Researcher: The target is a bacterial DUF86 domain-containing protein: MRIPDRIRVEHIDEAISEIESYIAGVTEEEFRESSLIRSATIRQFEIIGEAANAVSEEFENQHPEIPWRLWANFRNVLIHQYFGVDYAEVYKTVQNDMPELKSHIRNILSHSQAES

The starting antibody Fv, with its heavy (HC) and light (LC) chains each numbered sequentially, is: VH: EVQLVESGPALVKPTQTLTLTCSFSGFSLSTGGVYVSWIRQPPGKALEWLALIQISEDEDYITYSSSLKTRLTISKDTSKSQVVLTMTNMDPVDTATYYCARLGGGSEFLKGGLGLWGRGTLVTVSS VL: QPVLTQPPSASGTPGQRVTISCSGSSSIILKYLLSWYQQVPGTAPKLLIYGATNRASGVPDRFSGSKSATSASLAISGLQSEDEADYYCAAAKFTKNRSMVFGGGTKLTVL

Folding the sequences together gives this model.
């Protein structure tokens, strides 16, 4: 049974909200020093990637402003083969890249609420 | 240090098939999340995108420029850390410097920036 | 096929601000990932700007990028002789129908 594309988009929105709650008021140094916040944030990026990977080709074509294929593989980019996860880059992604994704996701959800 | 190096013949005769290799050092193709493009540049002319391979743990996805897709094949060899481009039926107009390039890391990745480039290899197509 | 249009040349004197434009349809400029590359003659291209506005690592802050509905712009303030190069804009889409296109390039001359 295929999960609807809108549900996948809702999963991304929820994951973004989780990350925002984890990072609220947290400095980069505090982020690097908290294994709990780091692990929770990484898990949410994995959820974003899984949802982005699962969205249909038709839906991606309707929303090319989201780089679905890049988000789907972002977890793999964060894992350095010799040094583990680059937590500075994770924090930077939350600050610099996630707000744009959030904007696009919320725009989709606001315009597509009537389908069922 | 992460590096890309193109290799292949400097001279190809018309109608022959060109095979170019992009060799990677400093990272593995097997973990996924690697996006490699081939770009060419005829002497004194603009950059032209040729192809992209998205290397994943499960499946690779390949896209070719629409004007050249019937002549191009891209593949990988993870054991050698290589991406290979094949271009059939070469013509003098295909004379160009050929580059391989990879998406960068972090935010460069998420914004589609080609942060890593090889030095390029000049291919001349002449009788 | 998407088309990105750049002026073929631009010039300035040291210390000036120069702007290089990159025009395209609103469907490309607003929805694709935009980037700028510098190519010093005889060398490989180098990423300058990604995501229309973000400087790549090691790029001086006198380089900046912006966009509007149908245009992206690269601005170079405090122009220096080493800025003499070719500049390319690019647009890319990363859906299952991936594509990338480069503009025609702008040769910047520092007088």
């Amino acid at each position: 049974m295929r999960i609807p594309d809108r549900i996948r988009v809702e999963h991304i929105d929820e994951a973004i909200s989780e990350i925002e709650s984890y990072i609220a008021g947290v400095t980069e140094e505090e982020f690097r020093e908290s294994s709990l916040i780091r692990s929770a944030t990484i898990r949410q990026f994995e959820i974003i990637g899984e949802a982005a990977n699962a969205v249909s080709e038709e839906f991606e074509n309707q929303h090319p402003e989201i780089p679905w294929r890049l988000w789907a593989n972002f977890r793999n980019v964060l894992i350095h083969q010799y040094f583990g996860v680059d937590y500075a880059e994770v924090y930077k992604t939350v600050q610099n890249d996630m707000p744009e994704l959030k904007s696009h996701i919320r725009n989709i959800l606001s315009h597509s609420q009537a389908e069922s | 240090e992460v590096q890309l190096v193109e290799s292949g013949p400097a001279l190809v005769k018309p109608t022959q098939t060109l095979t170019l290799t992009c060799s990677f050092s400093g990272f593995s193709l097997s973990t996924g999340g690697v996006y490699v493009s081939w770009i060419r540049q005829p002497p004194g002319k603009a950059l032209e995108w040729l192809a992209l391979i998205q290397i994943s743990e499960d499946e690779d996805y390949i896209t070719y420029s629409s004007s050249l897709k019937t002549r191009l094949t891209i593949s990988k060899d993870t054991s050698k850390s290589q991406v290979v481009l094949t271009m059939t039926n070469m013509d003098p107009v295909d004379t160009a410097t050929y580059y391989c390039a990879r998406l960068g890391g972090g935010s460069e990745f998420l914004k589609g920036g080609l942060g890593l480039w090889g030095r390029g290899t000049l291919v001349t197509v002449s009788s | 096929q998407p088309v990105l249009t750049q002026p073929p040349s631009a010039s300035g004197t040291p210390g000036q601000r120069v702007t290089i434009s990159c025009s395209g349809s609103s469907s490309i400029i607003l929805k694709y990932l935009l980037s700028w590359y510098q190519q010093v003659p005889g060398t490989a291209p180098k990423l300058l700007i990604y995501g229309a506005t973000n400087r790549a690592s090691g790029v001086p802050d006198r380089f900046s990028g912006s966009k509007s509905a149908t245009s992206a712009s690269l601005a170079i303030s405090g122009l220096q002789s080493e800025d003499e190069a070719d500049y390319y804009c690019a647009a890319a889409k990363f859906t299952k129908n991936r594509s990338m296109v480069f503009g025609g390039g702008t040769k910047l001359t520092v007088l």

Modeller: Every structure and binding effect here is a computer prediction, not a measurement.

Researcher: LC Asn97 hydrogen-bonds to target Asn61. How would LC N97G change the interaction?

Modeller: It likely wouldn't, so the starting design remains the reference. Glycine only grazes target Glu57 and Asn61, but LC Thr95 picks up a hydrogen bond to Asn61, perhaps compensating.

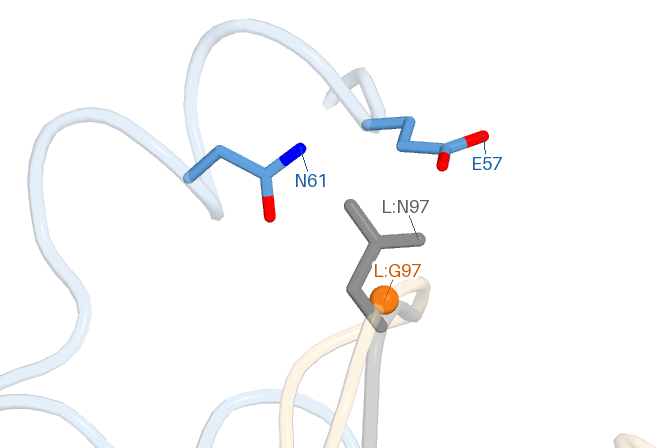
LC N97G beside target Glu57 and Asn61, with the old side chain gray, the new orange and target residues blue. Only one of the repeated predictions is pictured each time, with dashes for its possible hydrogen bonds; some don't hold up in repeat predictions, and the text doesn't count them.

Researcher: HC Tyr35 packs against target Leu70 and Asn73, hydrogen-bonding to Asn73 and the Arg69 backbone. HC Gly112 skims Leu70. Are HC Y35F and G112D likely to reinforce binding?

Modeller: No, they likely undermine it. Phenylalanine packs against target Arg69, Leu70 and Asn73 without the hydrogen bonds, while aspartate brings a charge near hydrophobic Leu70. This variant alone cannot separate their effects.

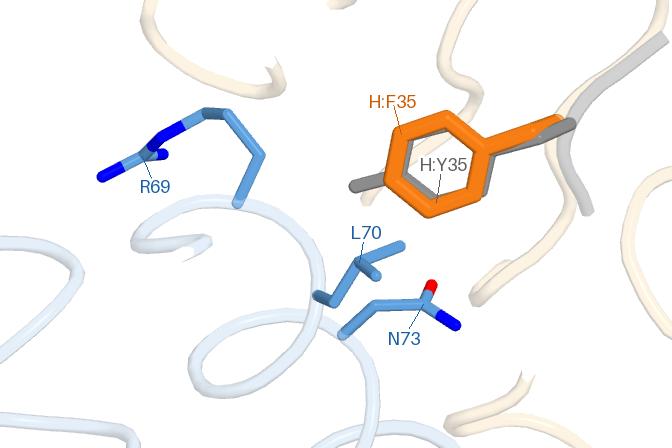
HC Y35F with target Arg69, Leu70 and Asn73.

Researcher: HC Gly32 brushes target Asn76, HC Gly33 brushes Asn73, Asn76 and Val77, and HC Ser56 brushes Asn73. Are HC G32L, G33D and S56N deleterious?

Modeller: No, they are predicted to be neutral. The leucine finds no stable contact and the asparagine stays marginal. The aspartate hydrogen-bonds to target Asn76, but HC Thr31 loses its backbone bond there, possibly an even trade.

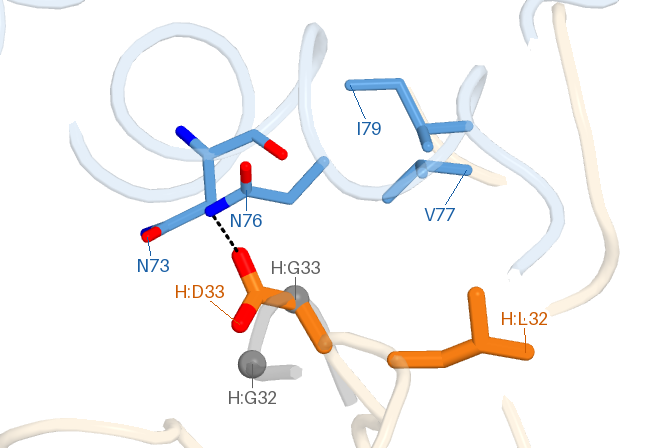
HC G33D and G32L near target Asn73, Asn76 and Val77.

Researcher: HC Leu110 rests on target Trp71, Phe74 and Asp97, and LC Lys31 on target Pro64 and Glu65. Say whether HC L110Y with LC K31M raises binding.

Modeller: It doesn't; predicted binding falls sharply. No reliable bound arrangement emerges, so the new contacts are unknown. Tyrosine may be too bulky for the leucine's site, but neither mutation is isolated.

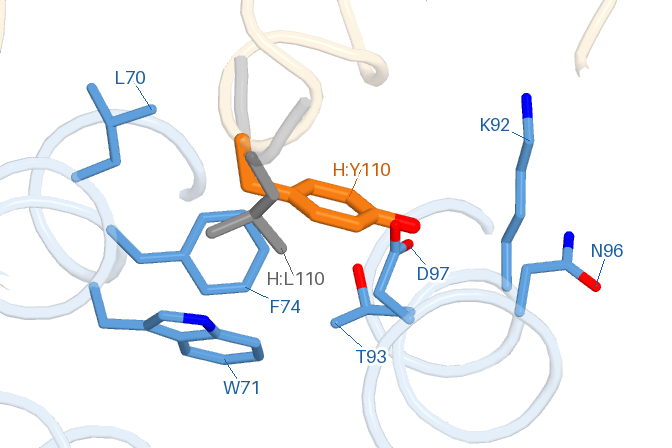
HC L110Y overlaid on the reference pose, near target Trp71, Phe74 and Asp97.

Researcher: LC Leu33 lies against target Pro67. How would LC L33M change the interaction?

Modeller: Probably very little. Methionine keeps that contact, suggesting either hydrophobic side chain can cover the proline.

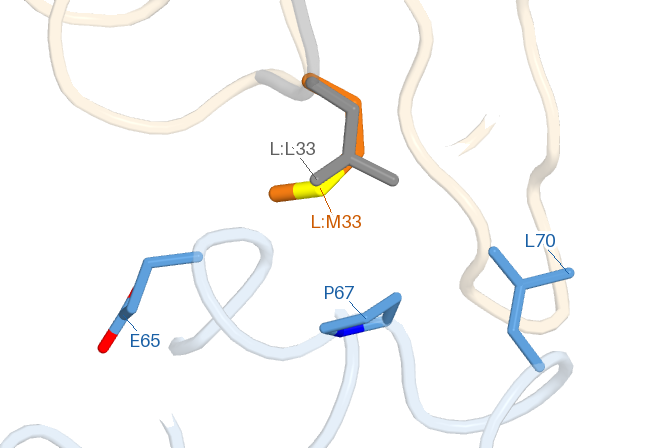
LC L33M beside target Pro67.

Researcher: HC Gly32 has only its faint contact with target Asn76. Is HC G32Y likely to reinforce binding?

Modeller: No, binding is likely left as is. The ring settles against target Asn76, but HC Thr31 again loses its bond there, which may cancel any gain.

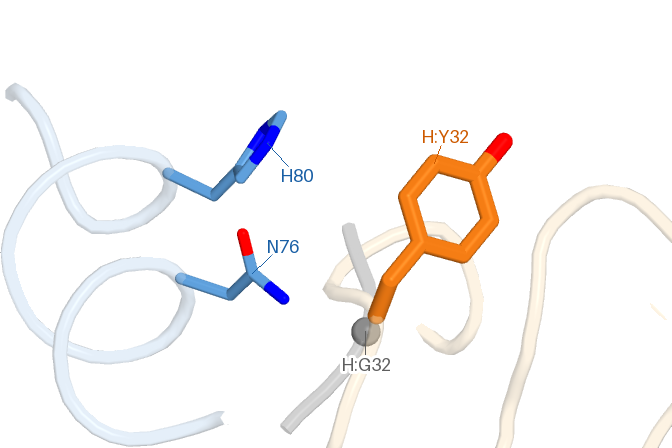
HC G32Y with target Asn76 and His80.

Researcher: HC Gln54 grazes target Arg69 and Asn73. HC Ser107 hydrogen-bonds to target Asp97 and, through its backbone, to Glu89. Are HC Q54S and S107T deleterious?

Modeller: No, the pair is neutral in the model. The new serine has no lasting contact, and threonine trades the hydrogen bonds for packing against target Lys92 and Asp97. Neither original side chain seems essential.

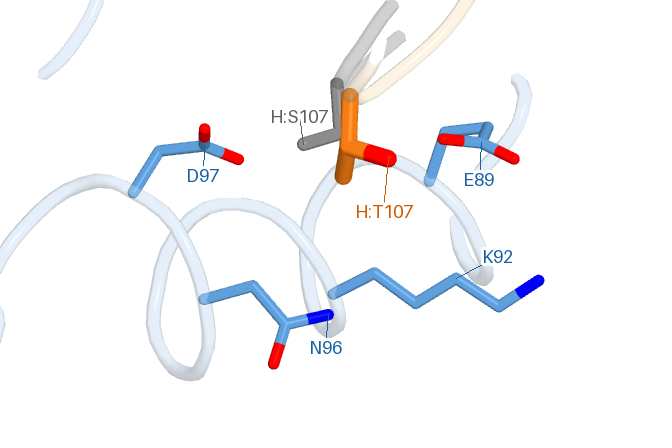
HC S107T among target Glu89, Lys92, Asn96 and Asp97.

Researcher: Return to HC Leu110, on target Trp71, Phe74 and Asp97. Say whether HC L110A raises binding.

Modeller: It doesn't; it lowers predicted binding. Alanine still meets target Phe74 and Asp97 but no longer reaches Trp71, probably leaving a hydrophobic site underfilled.

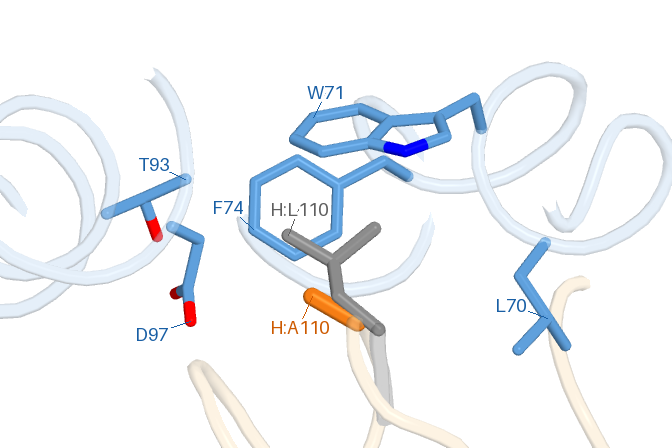
HC L110A facing target Trp71, Phe74 and Asp97.

Researcher: HC Tyr35 has its packing on target Leu70 and Asn73 and its bonds to Arg69 and Asn73. How would HC Y35F alone change the interaction?

Modeller: It is predicted to strengthen it, and this variant becomes the reference. The ring packs against target Arg69, Leu70 and Asn73, and HC Leu110 also gains contact with Leu70. The hydroxyl's bonds may not repay the cost of shedding water. This implicates HC G112D in the earlier pair's loss.

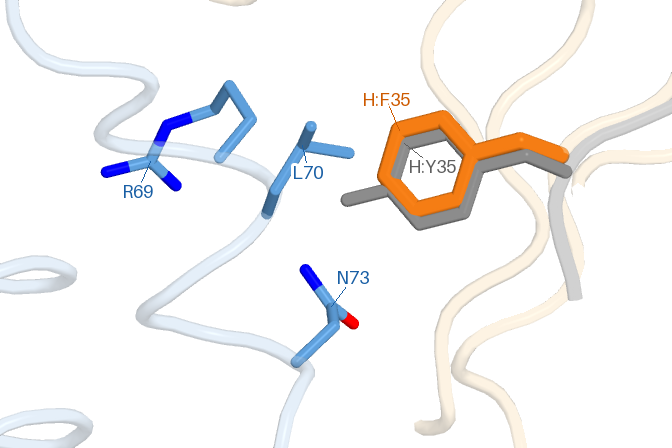
HC Y35F against target Arg69, Leu70 and Asn73.

Researcher: HC Gln54 sits at the fringe of target Arg69 and Asn73. LC Phe94 covers target Pro67 and Leu70, with backbone-to-backbone bonds to Trp68 and Arg69. Are HC Q54E and LC F94M likely to reinforce binding?

Modeller: Yes, likely so, and both enter the reference. Glutamate forms a salt bridge with target Arg69 and a hydrogen bond to Asn73, while methionine preserves the phenylalanine's contacts. Charge pairing is a plausible explanation, though the mutations are not separated.

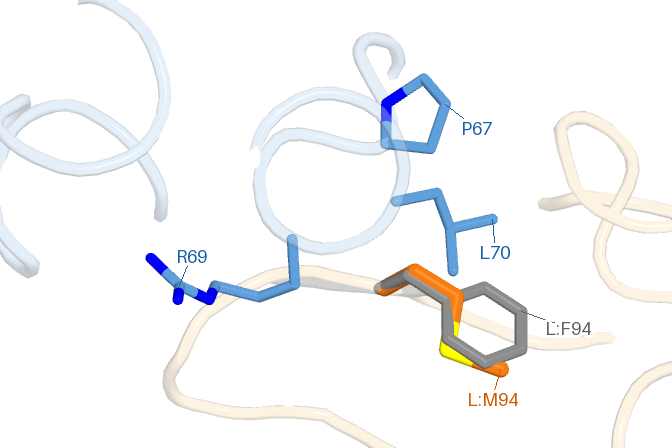
LC F94M with target Pro67, Arg69 and Leu70.

Researcher: HC Phe109 nestles among target Leu70, Asn73, Phe74 and Val77. Is HC F109V deleterious?

Modeller: Yes, severely so in the prediction. Valine scarcely reaches target Leu70 and loses the rest. A short, branched side chain apparently cannot span this largely hydrophobic helix face.

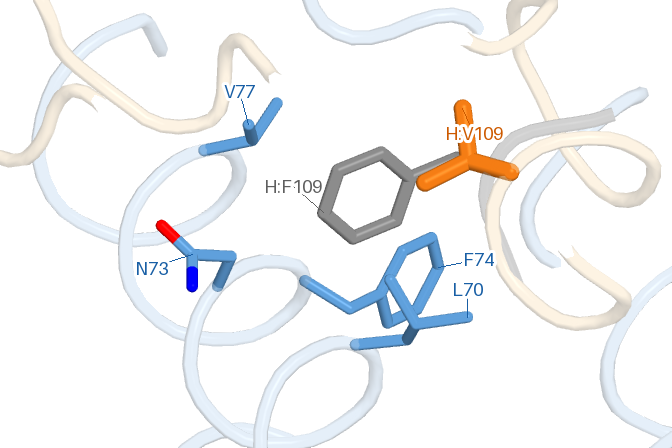
HC F109V with target Leu70, Asn73, Phe74 and Val77.

Researcher: In the current reference, HC Ser56 hydrogen-bonds to target Asn73. Say whether HC S56A raises binding.

Modeller: It doesn't; computed binding is flat. Alanine loses the bond, which may matter little because HC Glu54 and the HC Gly33 backbone also engage target Asn73.

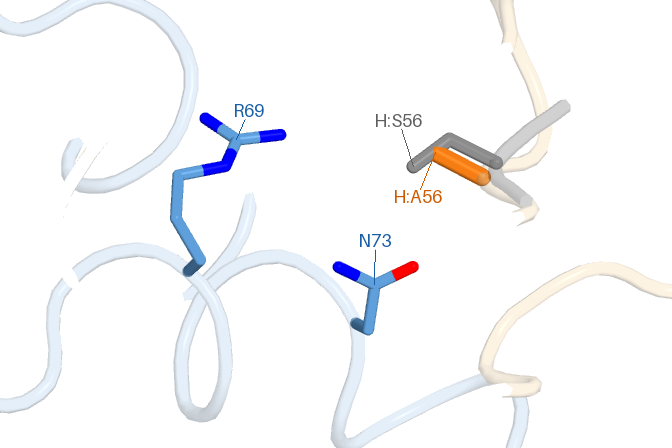
HC S56A near target Arg69 and Asn73.

Researcher: HC Gly105 skims target Val77. LC Lys96 packs against target Glu57, Glu60 and Arg69, with hydrogen bonds to Val55 and Glu60. LC Arg98 sits near the like-charged target Arg69. How would HC G105L with LC K96R and R98K change the interaction?

Modeller: They are expected to strengthen it, and all three join the reference. Leucine packs against target Val77. Arginine, with its branched set of hydrogen-bond donors, adds a bond to the target Asn53 backbone and a salt bridge to Glu60. Both LC positions stay positive near target Arg69. The added packing and polar contacts may each help, but the credit cannot be divided.

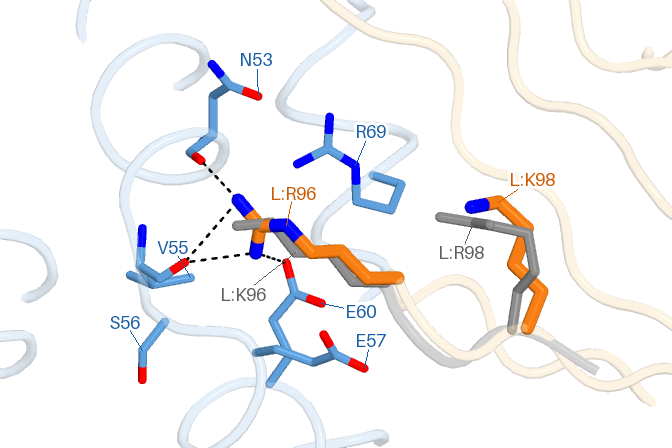
LC K96R and R98K with target Asn53, Val55, Glu57, Glu60 and Arg69.

Researcher: HC Phe109 still contacts target Leu70, Asn73, Phe74 and Val77. Is HC F109Y likely to reinforce binding?

Modeller: No, it likely leaves it unchanged. Tyrosine keeps the packing on target Leu70, Phe74 and Val77, loses that on Asn73, and hydrogen-bonds to the Leu70 backbone. The ring appears to be what counts.

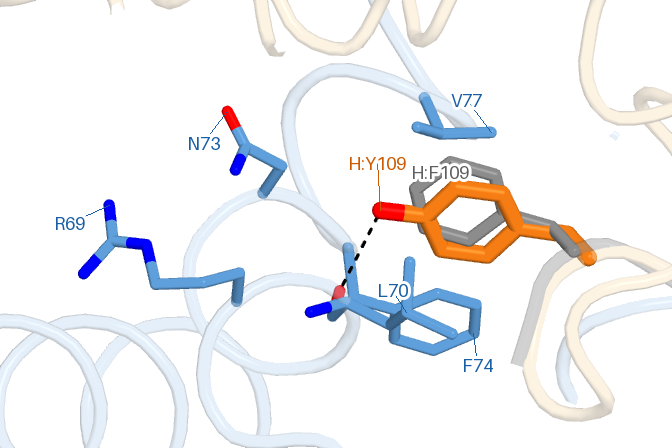
HC F109Y among target Leu70, Asn73, Phe74 and Val77.

Researcher: HC Phe35 packs against target Arg69, Leu70 and Asn73, HC Lys111 forms salt bridges with target Asp97 and Glu100, and LC Lys31 touches target Glu65. Are HC F35N, HC K111R and LC K31T deleterious?

Modeller: Yes, they are predicted to be. Asparagine retains only a glancing contact with target Leu70. Arginine keeps both salt bridges and adds a bond to the target Asn96 backbone, and threonine still touches Glu65. Losing the ring is the likeliest cause, though HC Ser107 also loses its bonds to target Glu89.

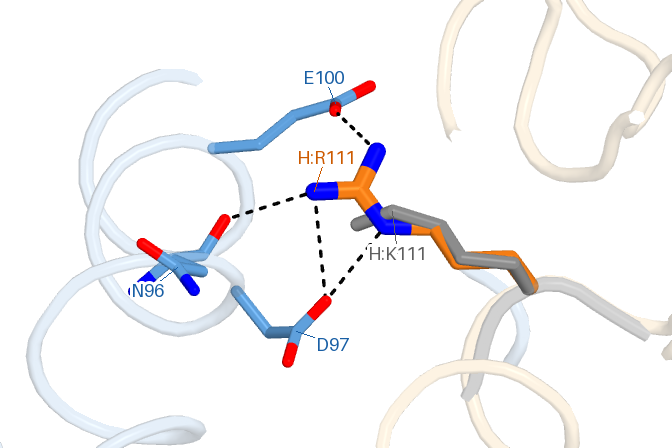
HC K111R with target Asn96, Asp97 and Glu100.

Researcher: Which design comes out best overall?

Modeller: The reference carrying HC Y35F, Q54E and G105L with LC F94M, K96R and R98K. Its modelled interface is confident, and it is predicted to bind far better than the start: VH: EVQLVESGPALVKPTQTLTLTCSFSGFSLSTGGVFVSWIRQPPGKALEWLALIEISEDEDYITYSSSLKTRLTISKDTSKSQVVLTMTNMDPVDTATYYCARLGLGSEFLKGGLGLWGRGTLVTVSS VL: QPVLTQPPSASGTPGQRVTISCSGSSSIILKYLLSWYQQVPGTAPKLLIYGATNRASGVPDRFSGSKSATSASLAISGLQSEDEADYYCAAAKMTRNKSMVFGGGTKLTVL

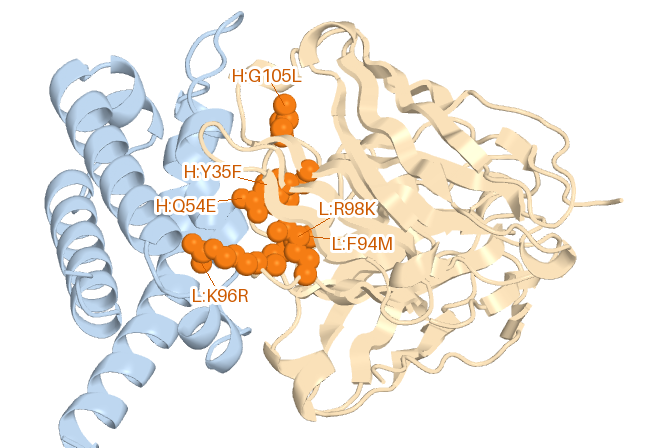
The final complex, target pale blue and binder pale orange, with changed side chains as orange spheres.

Researcher: What does this target want from a binder?

Modeller: The predictions favor hydrophobic cover for the target helix bearing Leu70, Trp71, Phe74 and Val77: phenylalanine at HC 35, an aromatic ring at HC 109 and leucine at HC 110. LC 94 covers target Pro67 and Leu70 while pairing backbones with Trp68 and Arg69.

Around that core they favor complementary charges, with HC Glu54 facing target Arg69, LC Arg96 facing Glu60, and HC Lys111 facing Asp97 and Glu100. The first two, like HC Leu105, are supported only in combination with other mutations. Extra peripheral contacts often bring no predicted gain.

They disfavor shrinking HC 109 or 110 and, less certainly, a small polar residue at HC 35, tyrosine at HC 110 or aspartate at HC 112.